User: Which surface of the DNA/RNA-binding protein Alba, from Candidatus Lokiarchaeota, does this minibinder cover?

Target: MSNDDNSKVYIGKKRPMSYVMSAMINLNEGKPVKLLARGRAISRAVDVGEILRNNFAKGATYGEIKISTEEVENKDGSMSNVSAIELEVIPPE

Starting binder: NEKSETKKEIFKELLKELQKEYDERYEEKMEELEEKGDPDGQREEEEKKIEQETTPEAGELFEEELKKLKEAEKEEEQ

In silico complex, binder last:
Amino acid sequence: MSNDDNSKVYIGKKRPMSYVMSAMINLNEGKPVKLLARGRAISRAVDVGEILRNNFAKGATYGEIKISTEEVENKDGSMSNVSAIELEVIPPE
Amino acid sequence: NEKSETKKEIFKELLKELQKEYDERYEEKMEELEEKGDPDGQREEEEKKIEQETTPEAGELFEEELKKLKEAEKEEEQ
Repeated sequence: MSNDDNSKVYIGKKRPMSYVMSAMINLNEGKPVKLLARGRAISRAVDVGEILRNNFAKGATYGEIKISTEEVENKDGSMSNVSAIELEVIPPE
Repeated sequence: NEKSETKKEIFKELLKELQKEYDERYEEKMEELEEKGDPDGQREEEEKKIEQETTPEAGELFEEELKKLKEAEKEEEQ
């Protein structure tokens, strides 16, 4: 039961700045954050990471980067494979 | 502890206000774009330019507000 767990930011269809703000909660505390995305959202996750590094948490670095294939259920009940990323952002020193 | 929760909530409020200012600036630029129309089919490029223009402005404001917040925290800890 943790509403305070900001270690993961799930990237959806909102503009990148919304996710940047969410990530800053952990980064401001000196804690890493993982940006999680699938399919088309992967480009947005990279955008969020670059905005963080260049404008909000200057000096942050990327930690672990995991790239995988995930199986997701389509609206008609069929299954599809999509690419997924977990992009770890390490706060600046 | 209450001090740690209070600092986190104050920071969250800073982020909410920053997001609100960013959204207002972004929407102002989007309104200008809508009045211009899309005669060259360049809508996505123009939206990206608006994002690129407003993002550094938000970053600078964040740095200013964070600096003020950290100074207030130092005074409270004395």

Reply: Its two helices cover a hydrophobic patch formed by target Met17, Met21, Met24, Ile25, Ile51 and Phe56, bordered by charged Arg15 and Lys58. All structures and binding outcomes here are computed predictions, not measurements.

User: Every edit is to the binder. Glu51 grazes target Arg15 and Pro16, Ala58 target Met17 and Phe56, and Leu66 target Asn28; Lys70 has no steady partner. Is binding impaired by Glu51→Trp + Ala58→Phe + Leu66→Ser + Lys70→Asn?

Reply: Yes, predicted binding is severely impaired. No reliable complex emerges; the new aromatic rings may crowd the interface.

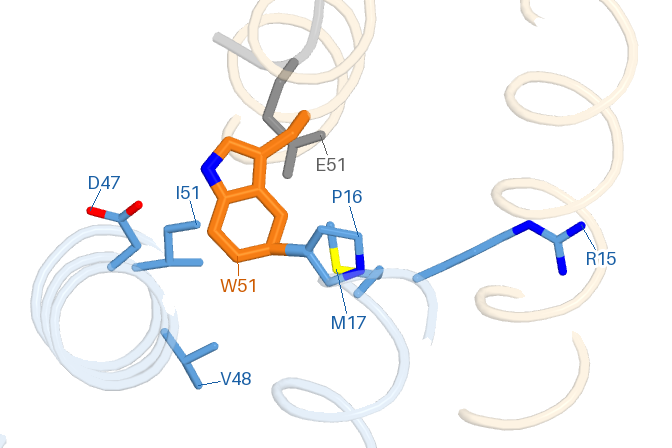
Glu51→Trp (old side chain gray, new orange) is shown with target residues in blue, including Arg15, Pro16 and Ile51. These views use one predicted model apiece and draw its polar contacts as dashes; the text counts only contacts that most of the models share.

User: Binder Phe11 rests on target Met24, Ile25 and Asn28, and Leu18 on target Met21. Asp23 pairs with target Arg15, which Glu27 brushes. Does Phe11→Tyr + Leu18→Tyr + Asp23→Asn + Glu27→Gln disrupt association?

Reply: Yes, modelled association is badly disrupted. The binder's placement becomes uncertain, perhaps because hydroxyls enter a greasy patch while a salt bridge disappears.

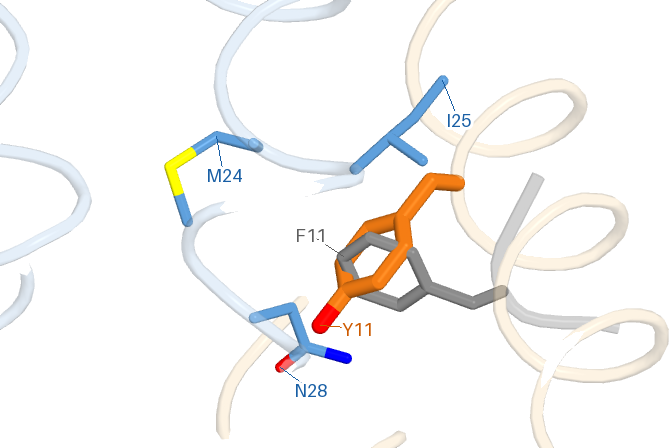
Phe11→Tyr is overlaid on the earlier pose beside target Met24, Ile25 and Asn28.

User: Binder Tyr26 lies against target Arg15, and Thr55 against target Met17 and Ile51. Gly59 skims target Asn55 and Phe56; Glu75 lacks a partner. What consequence does Tyr26→Phe + Thr55→Ile + Gly59→Ala + Glu75→Lys have?

Reply: Essentially none for computed binding, so the starting design remains the current lead. Phe26 and Ile55 keep the same partners, and Ala59 packs against target Asn55 and Phe56 without a net gain.

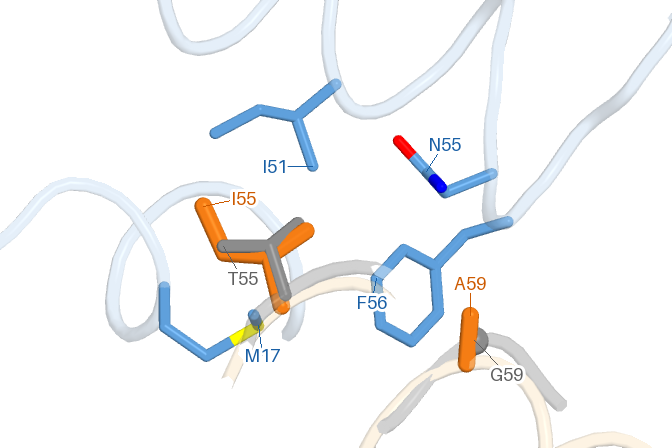
Thr55→Ile + Gly59→Ala appear with target Met17, Ile51, Asn55 and Phe56.

User: Binder Phe11 and Leu18 cover the hydrophobic patch, Glu63 pairs with target Lys58, and Leu66 grazes target Asn28. Is Phe11→Glu + Leu18→Asn + Glu63→Pro + Leu66→Tyr likely to strengthen binding?

Reply: No, it is expected to weaken it greatly, leaving no dependable pose. Polar groups probably suit the patch poorly, and proline may distort the second helix.

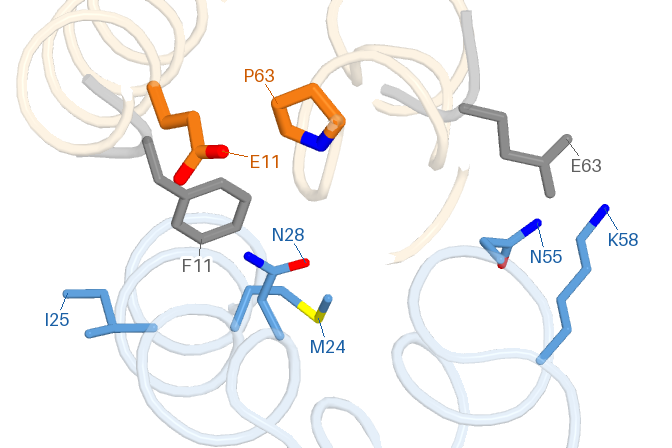
Phe11→Glu + Glu63→Pro are overlaid on the earlier pose with target Met24, Ile25 and Lys58.

User: Binder Leu18 contacts target Met21, while Ala58 brushes target Met17 and Phe56. Is binding impaired by just Leu18→Tyr + Ala58→Phe?

Reply: Yes, heavily, in the prediction. The binder finds no convincing placement, suggesting that at least one position cannot accommodate a ring.

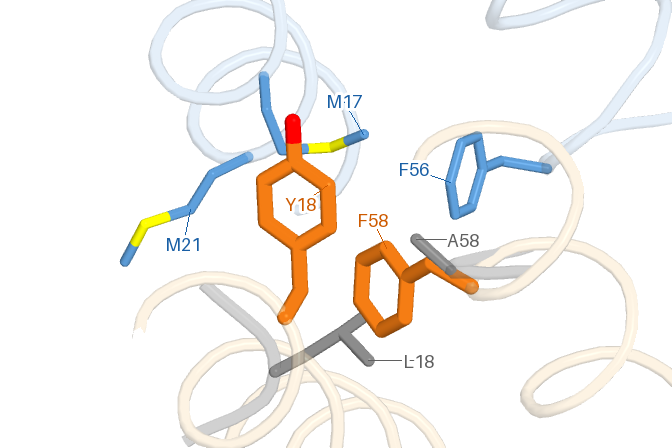
Leu18→Tyr + Ala58→Phe appear with target Met17, Met21 and Phe56.

User: Binder Leu15 touches target Met21 and Met24, and Gln19 target Met21. Gly59 skims target Asn55 and Phe56, and Leu66 target Asn28. Does Leu15→Lys + Gln19→Trp + Gly59→Met + Leu66→Trp disrupt association?

Reply: Yes, predicted association suffers greatly. No trustworthy pose remains; buried charge or excess bulk could be responsible.

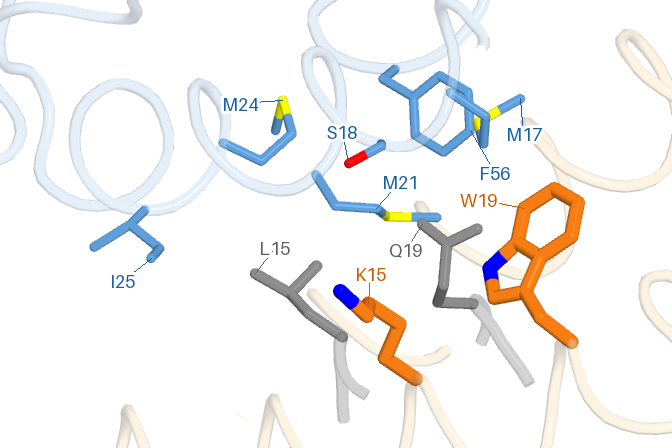
Leu15→Lys + Gln19→Trp are overlaid on the earlier pose near target Ser18, Met21 and Met24.

User: Binder Tyr26 meets target Arg15, and Thr55 target Met17 and Ile51. What follows from Tyr26→Phe + Thr55→Ile alone?

Reply: Computed binding becomes stronger, making this the current lead. The partners are unchanged, but shedding two hydroxyls may improve nonpolar packing. The contacts don't explain why this pair brings no gain alongside Gly59→Ala + Glu75→Lys.

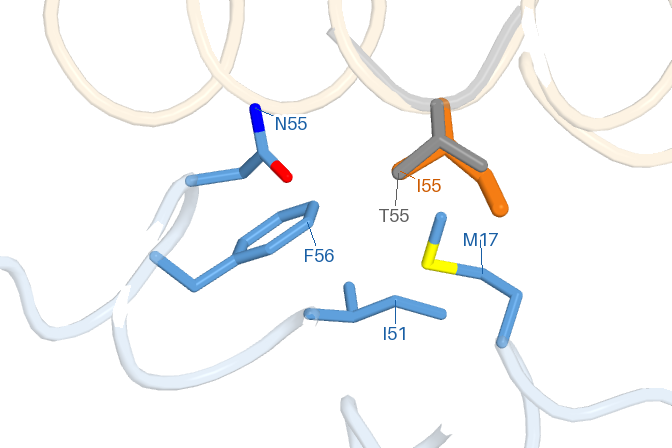
Thr55→Ile appears with target Met17, Ile51, Asn55 and Phe56.

User: In this lead, Leu15 sits on target Met21 and Met24, and Glu27 pairs with target Arg15. Is Leu15→Lys + Glu27→Leu likely to strengthen binding?

Reply: No, much weaker binding is predicted, with no settled pose. Lysine plausibly brings charge among the methionines, while leucine cannot keep the salt bridge.

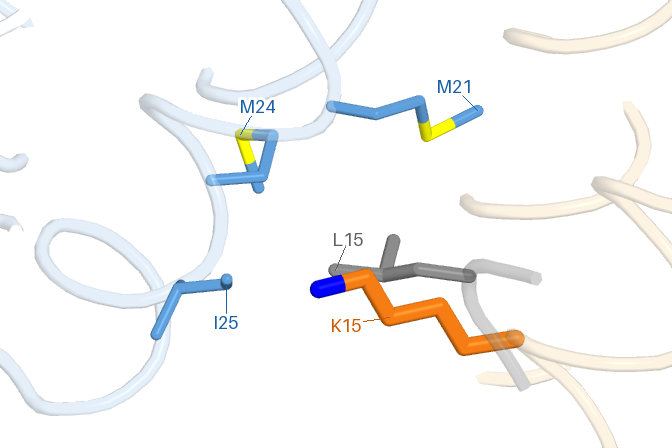
Leu15→Lys appears with target Met21, Met24 and Ile25.

User: Binder Lys8 touches target Glu29, while Lys12 touches target Ile25 and pairs with target Asp4. Gln42 has no partner; Glu63 pairs with target Lys58. Is binding impaired by Lys8→Arg + Lys12→Leu + Gln42→Asn + Glu63→Asn?

Reply: No, modelled binding is roughly preserved, and the lead stays. Arg8 forms a salt bridge with target Glu29, Leu12 retains target Ile25, and Asn63 hydrogen-bonds to target Asn55's backbone. The gains may offset losing two salt bridges and binder Leu15's packing.

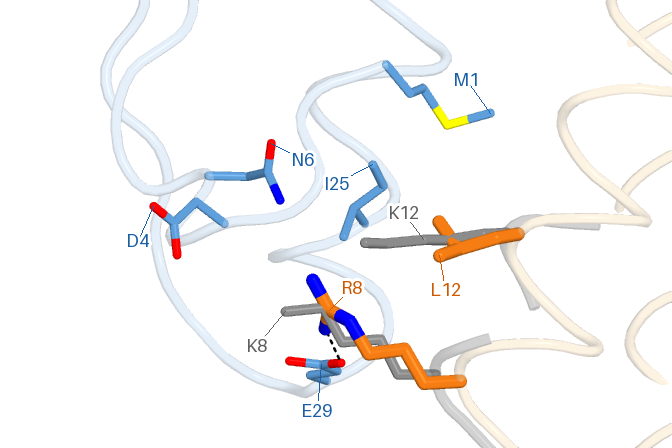
Lys8→Arg + Lys12→Leu appear with target Asp4, Ile25 and Glu29.

User: Binder Lys8 leans on target Glu29, and Gln19 on target Met21. Does Lys8→Arg + Gln19→Pro disrupt association?

Reply: Yes, computed association deteriorates sharply, and the placement is unreliable. Since the previous step tolerates Arg8, proline breaking the first helix is the likelier cause.

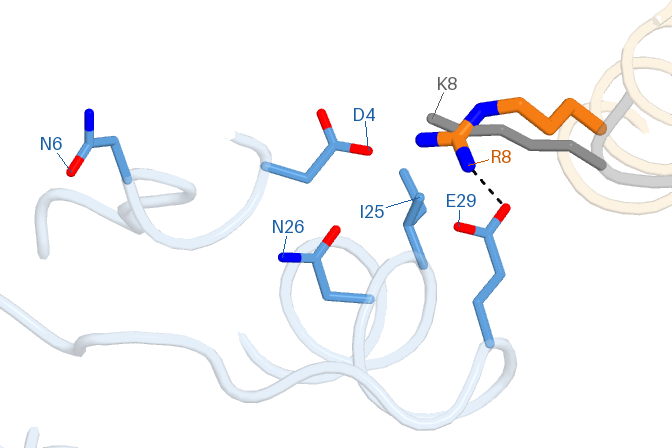
Lys8→Arg appears with target Asp4, Asn6 and Glu29.

User: Binder Phe11 covers target Met24, Ile25 and Asn28. Glu51 grazes target Arg15 and Pro16, Pro56 target Asn55, and Gly59 target Asn55 and Phe56. What does Phe11→Tyr + Glu51→Leu + Pro56→Glu + Gly59→Gln do?

Reply: Predicted binding becomes far weaker, without a credible complex. Both variants carrying Tyr11 fare badly, which casts suspicion on its hydroxyl, though neither isolates it.

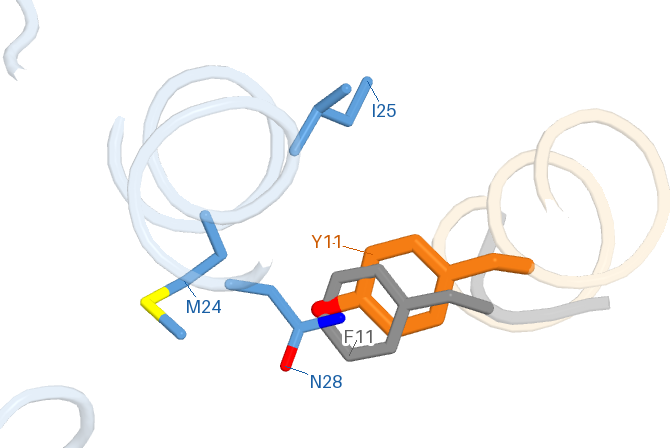
Phe11→Tyr appears with target Met24, Ile25 and Asn28.

User: Binder Lys8 contacts target Glu29, and Glu63 pairs with target Lys58. Is Lys8→Met + Glu63→Ala likely to strengthen binding?

Reply: No, it is predicted to be about neutral, so the lead stands. Met8 still touches target Glu29, Ala63 loses contact, and binder Glu51 settles against target Pro16. The lost salt bridge seems dispensable.

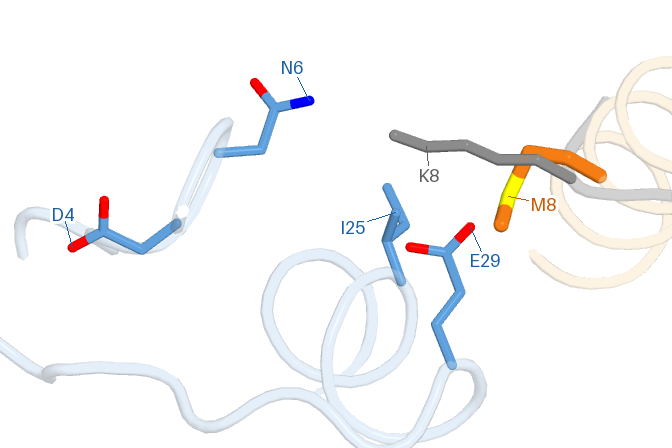
Lys8→Met appears with target Asp4, Ile25 and Glu29.

User: Binder Pro56 brushes target Asn55, and Lys70 makes no lasting contact. Is binding impaired by Pro56→Lys + Lys70→Arg?

Reply: Not at all; modelled binding is enhanced, and this becomes the current lead. Lys56 still only brushes target Asn55, while Arg70 hydrogen-bonds to target Asn28, and binder Gln19 leaves target Met21. The new bond or a steadier helix without proline could explain the gain.

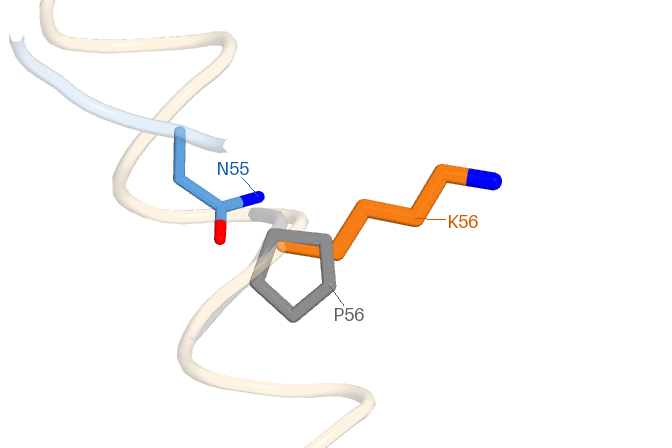
Pro56→Lys appears with target Asn55.

User: Binder Asp23 and Glu27 now lack steady target partners. Does Asp23→Glu + Glu27→Asn disrupt association?

Reply: No, computed association is essentially unaffected, and the lead is unchanged. Binder Gln19 regains target Met21, but neither new side chain engages the target, probably explaining the indifference.

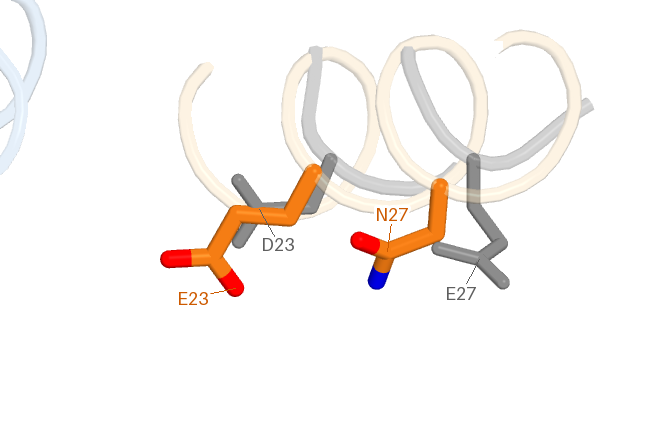
Asp23→Glu + Glu27→Asn are shown with no target residue near enough to draw.

User: Binder Phe26 rests on target Arg15, and Ile55 on target Met17, Ile51 and Asn55. What consequence does Phe26→Asp + Ile55→Ser have?

Reply: Predicted binding becomes much weaker. Asp26 gains a salt bridge with target Arg15, but Ser55 keeps only target Ile51, and binder Leu18 loses target Met21. Charge pairing apparently cannot replace the lost packing.

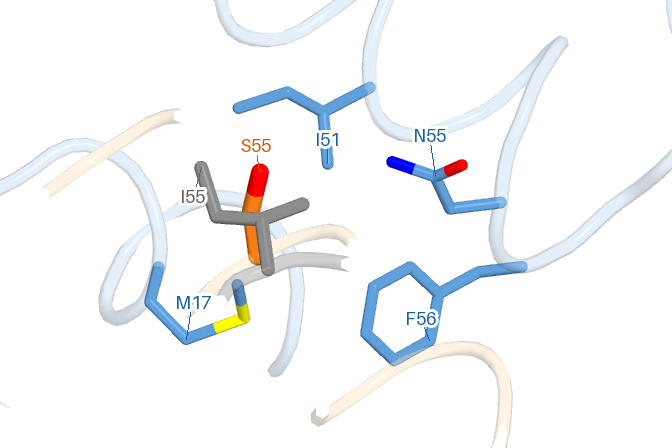
Ile55→Ser appears with target Met17, Ile51, Asn55 and Phe56.

User: Binder Lys8 packs and pairs with target Glu29, while Asp23 is unpartnered. Glu51 grazes target Arg15 and Pro16, and Gly59 target Asn55 and Phe56. Is Lys8→Arg + Asp23→Glu + Glu51→Asp + Gly59→Ala likely to strengthen binding?

Reply: Yes, stronger binding is expected, and this becomes the current lead. Arg8 forms salt bridges with target Asp4 and Glu29 and hydrogen-bonds to Asp4's backbone, despite the like charge of target Lys31 nearby. Glu23 pairs with target Arg15, to which binder Tyr22 now hydrogen-bonds. Asp51 stays marginal, and Ala59 nestles against target Asn55 and Phe56. Arg8, Glu23 and Ala59 each appear in earlier neutral steps, so the benefit may depend on the combination.

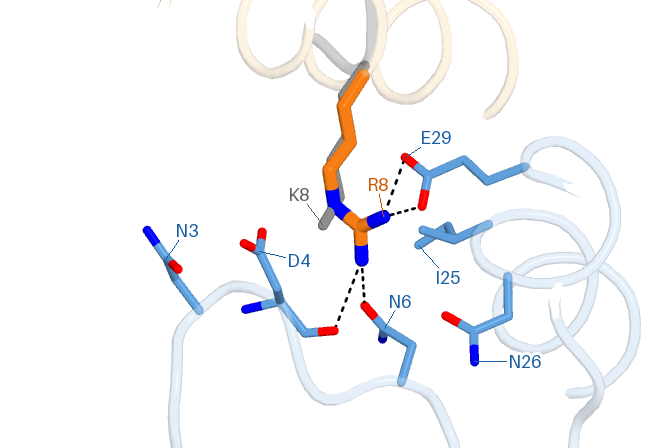
Lys8→Arg appears with target Asn3, Asp4, Asn6 and Glu29.

User: Which design is best overall?

Reply: The current lead, predicted to bind far better than the start, carries Lys8→Arg + Asp23→Glu + Tyr26→Phe + Glu51→Asp + Thr55→Ile + Pro56→Lys + Gly59→Ala + Lys70→Arg. Its interface is confidently modelled, although Arg70's hydrogen bond no longer appears.

Final binder: NEKSETKREIFKELLKELQKEYEERFEEKMEELEEKGDPDGQREEEEKKIDQETIKEAAELFEEELKKLREAEKEEEQ

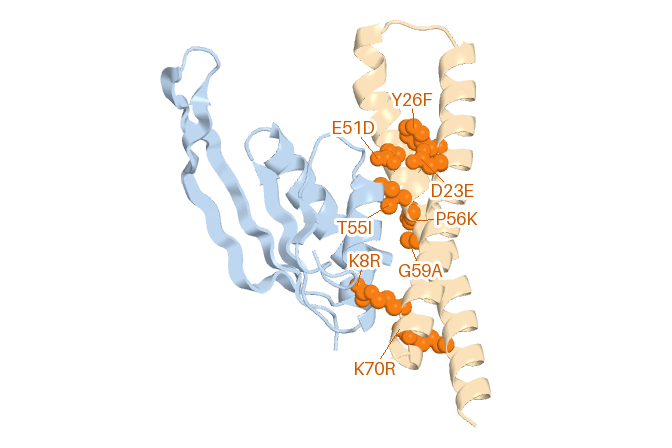
The final complex shows the target in pale blue, the binder in pale orange and changed side chains as orange spheres.

User: What does this target want from a binder?

Reply: The predictions favor a hydrophobic core: binder Phe11, Leu15, Leu18 and Phe62 over target Met21, Met24, Ile25 and Phe56, with Tyr22 on target Met17. They also favor nonpolar Phe26 against target Arg15, Ile55 against target Ile51, and a small residue at binder position 59.

At the rim, they favor complementary charges, with Arg8 facing target Asp4 and Glu29 and Glu23 facing target Arg15; pairing with target Lys58 looks optional. Binder Lys56 and Arg70 are favored together.

Because edits come in groups, individual blame is inferred, but the predictions argue against polar replacements in the core, bulky residues at binder positions 18, 58 and 59, and prolines within the helices.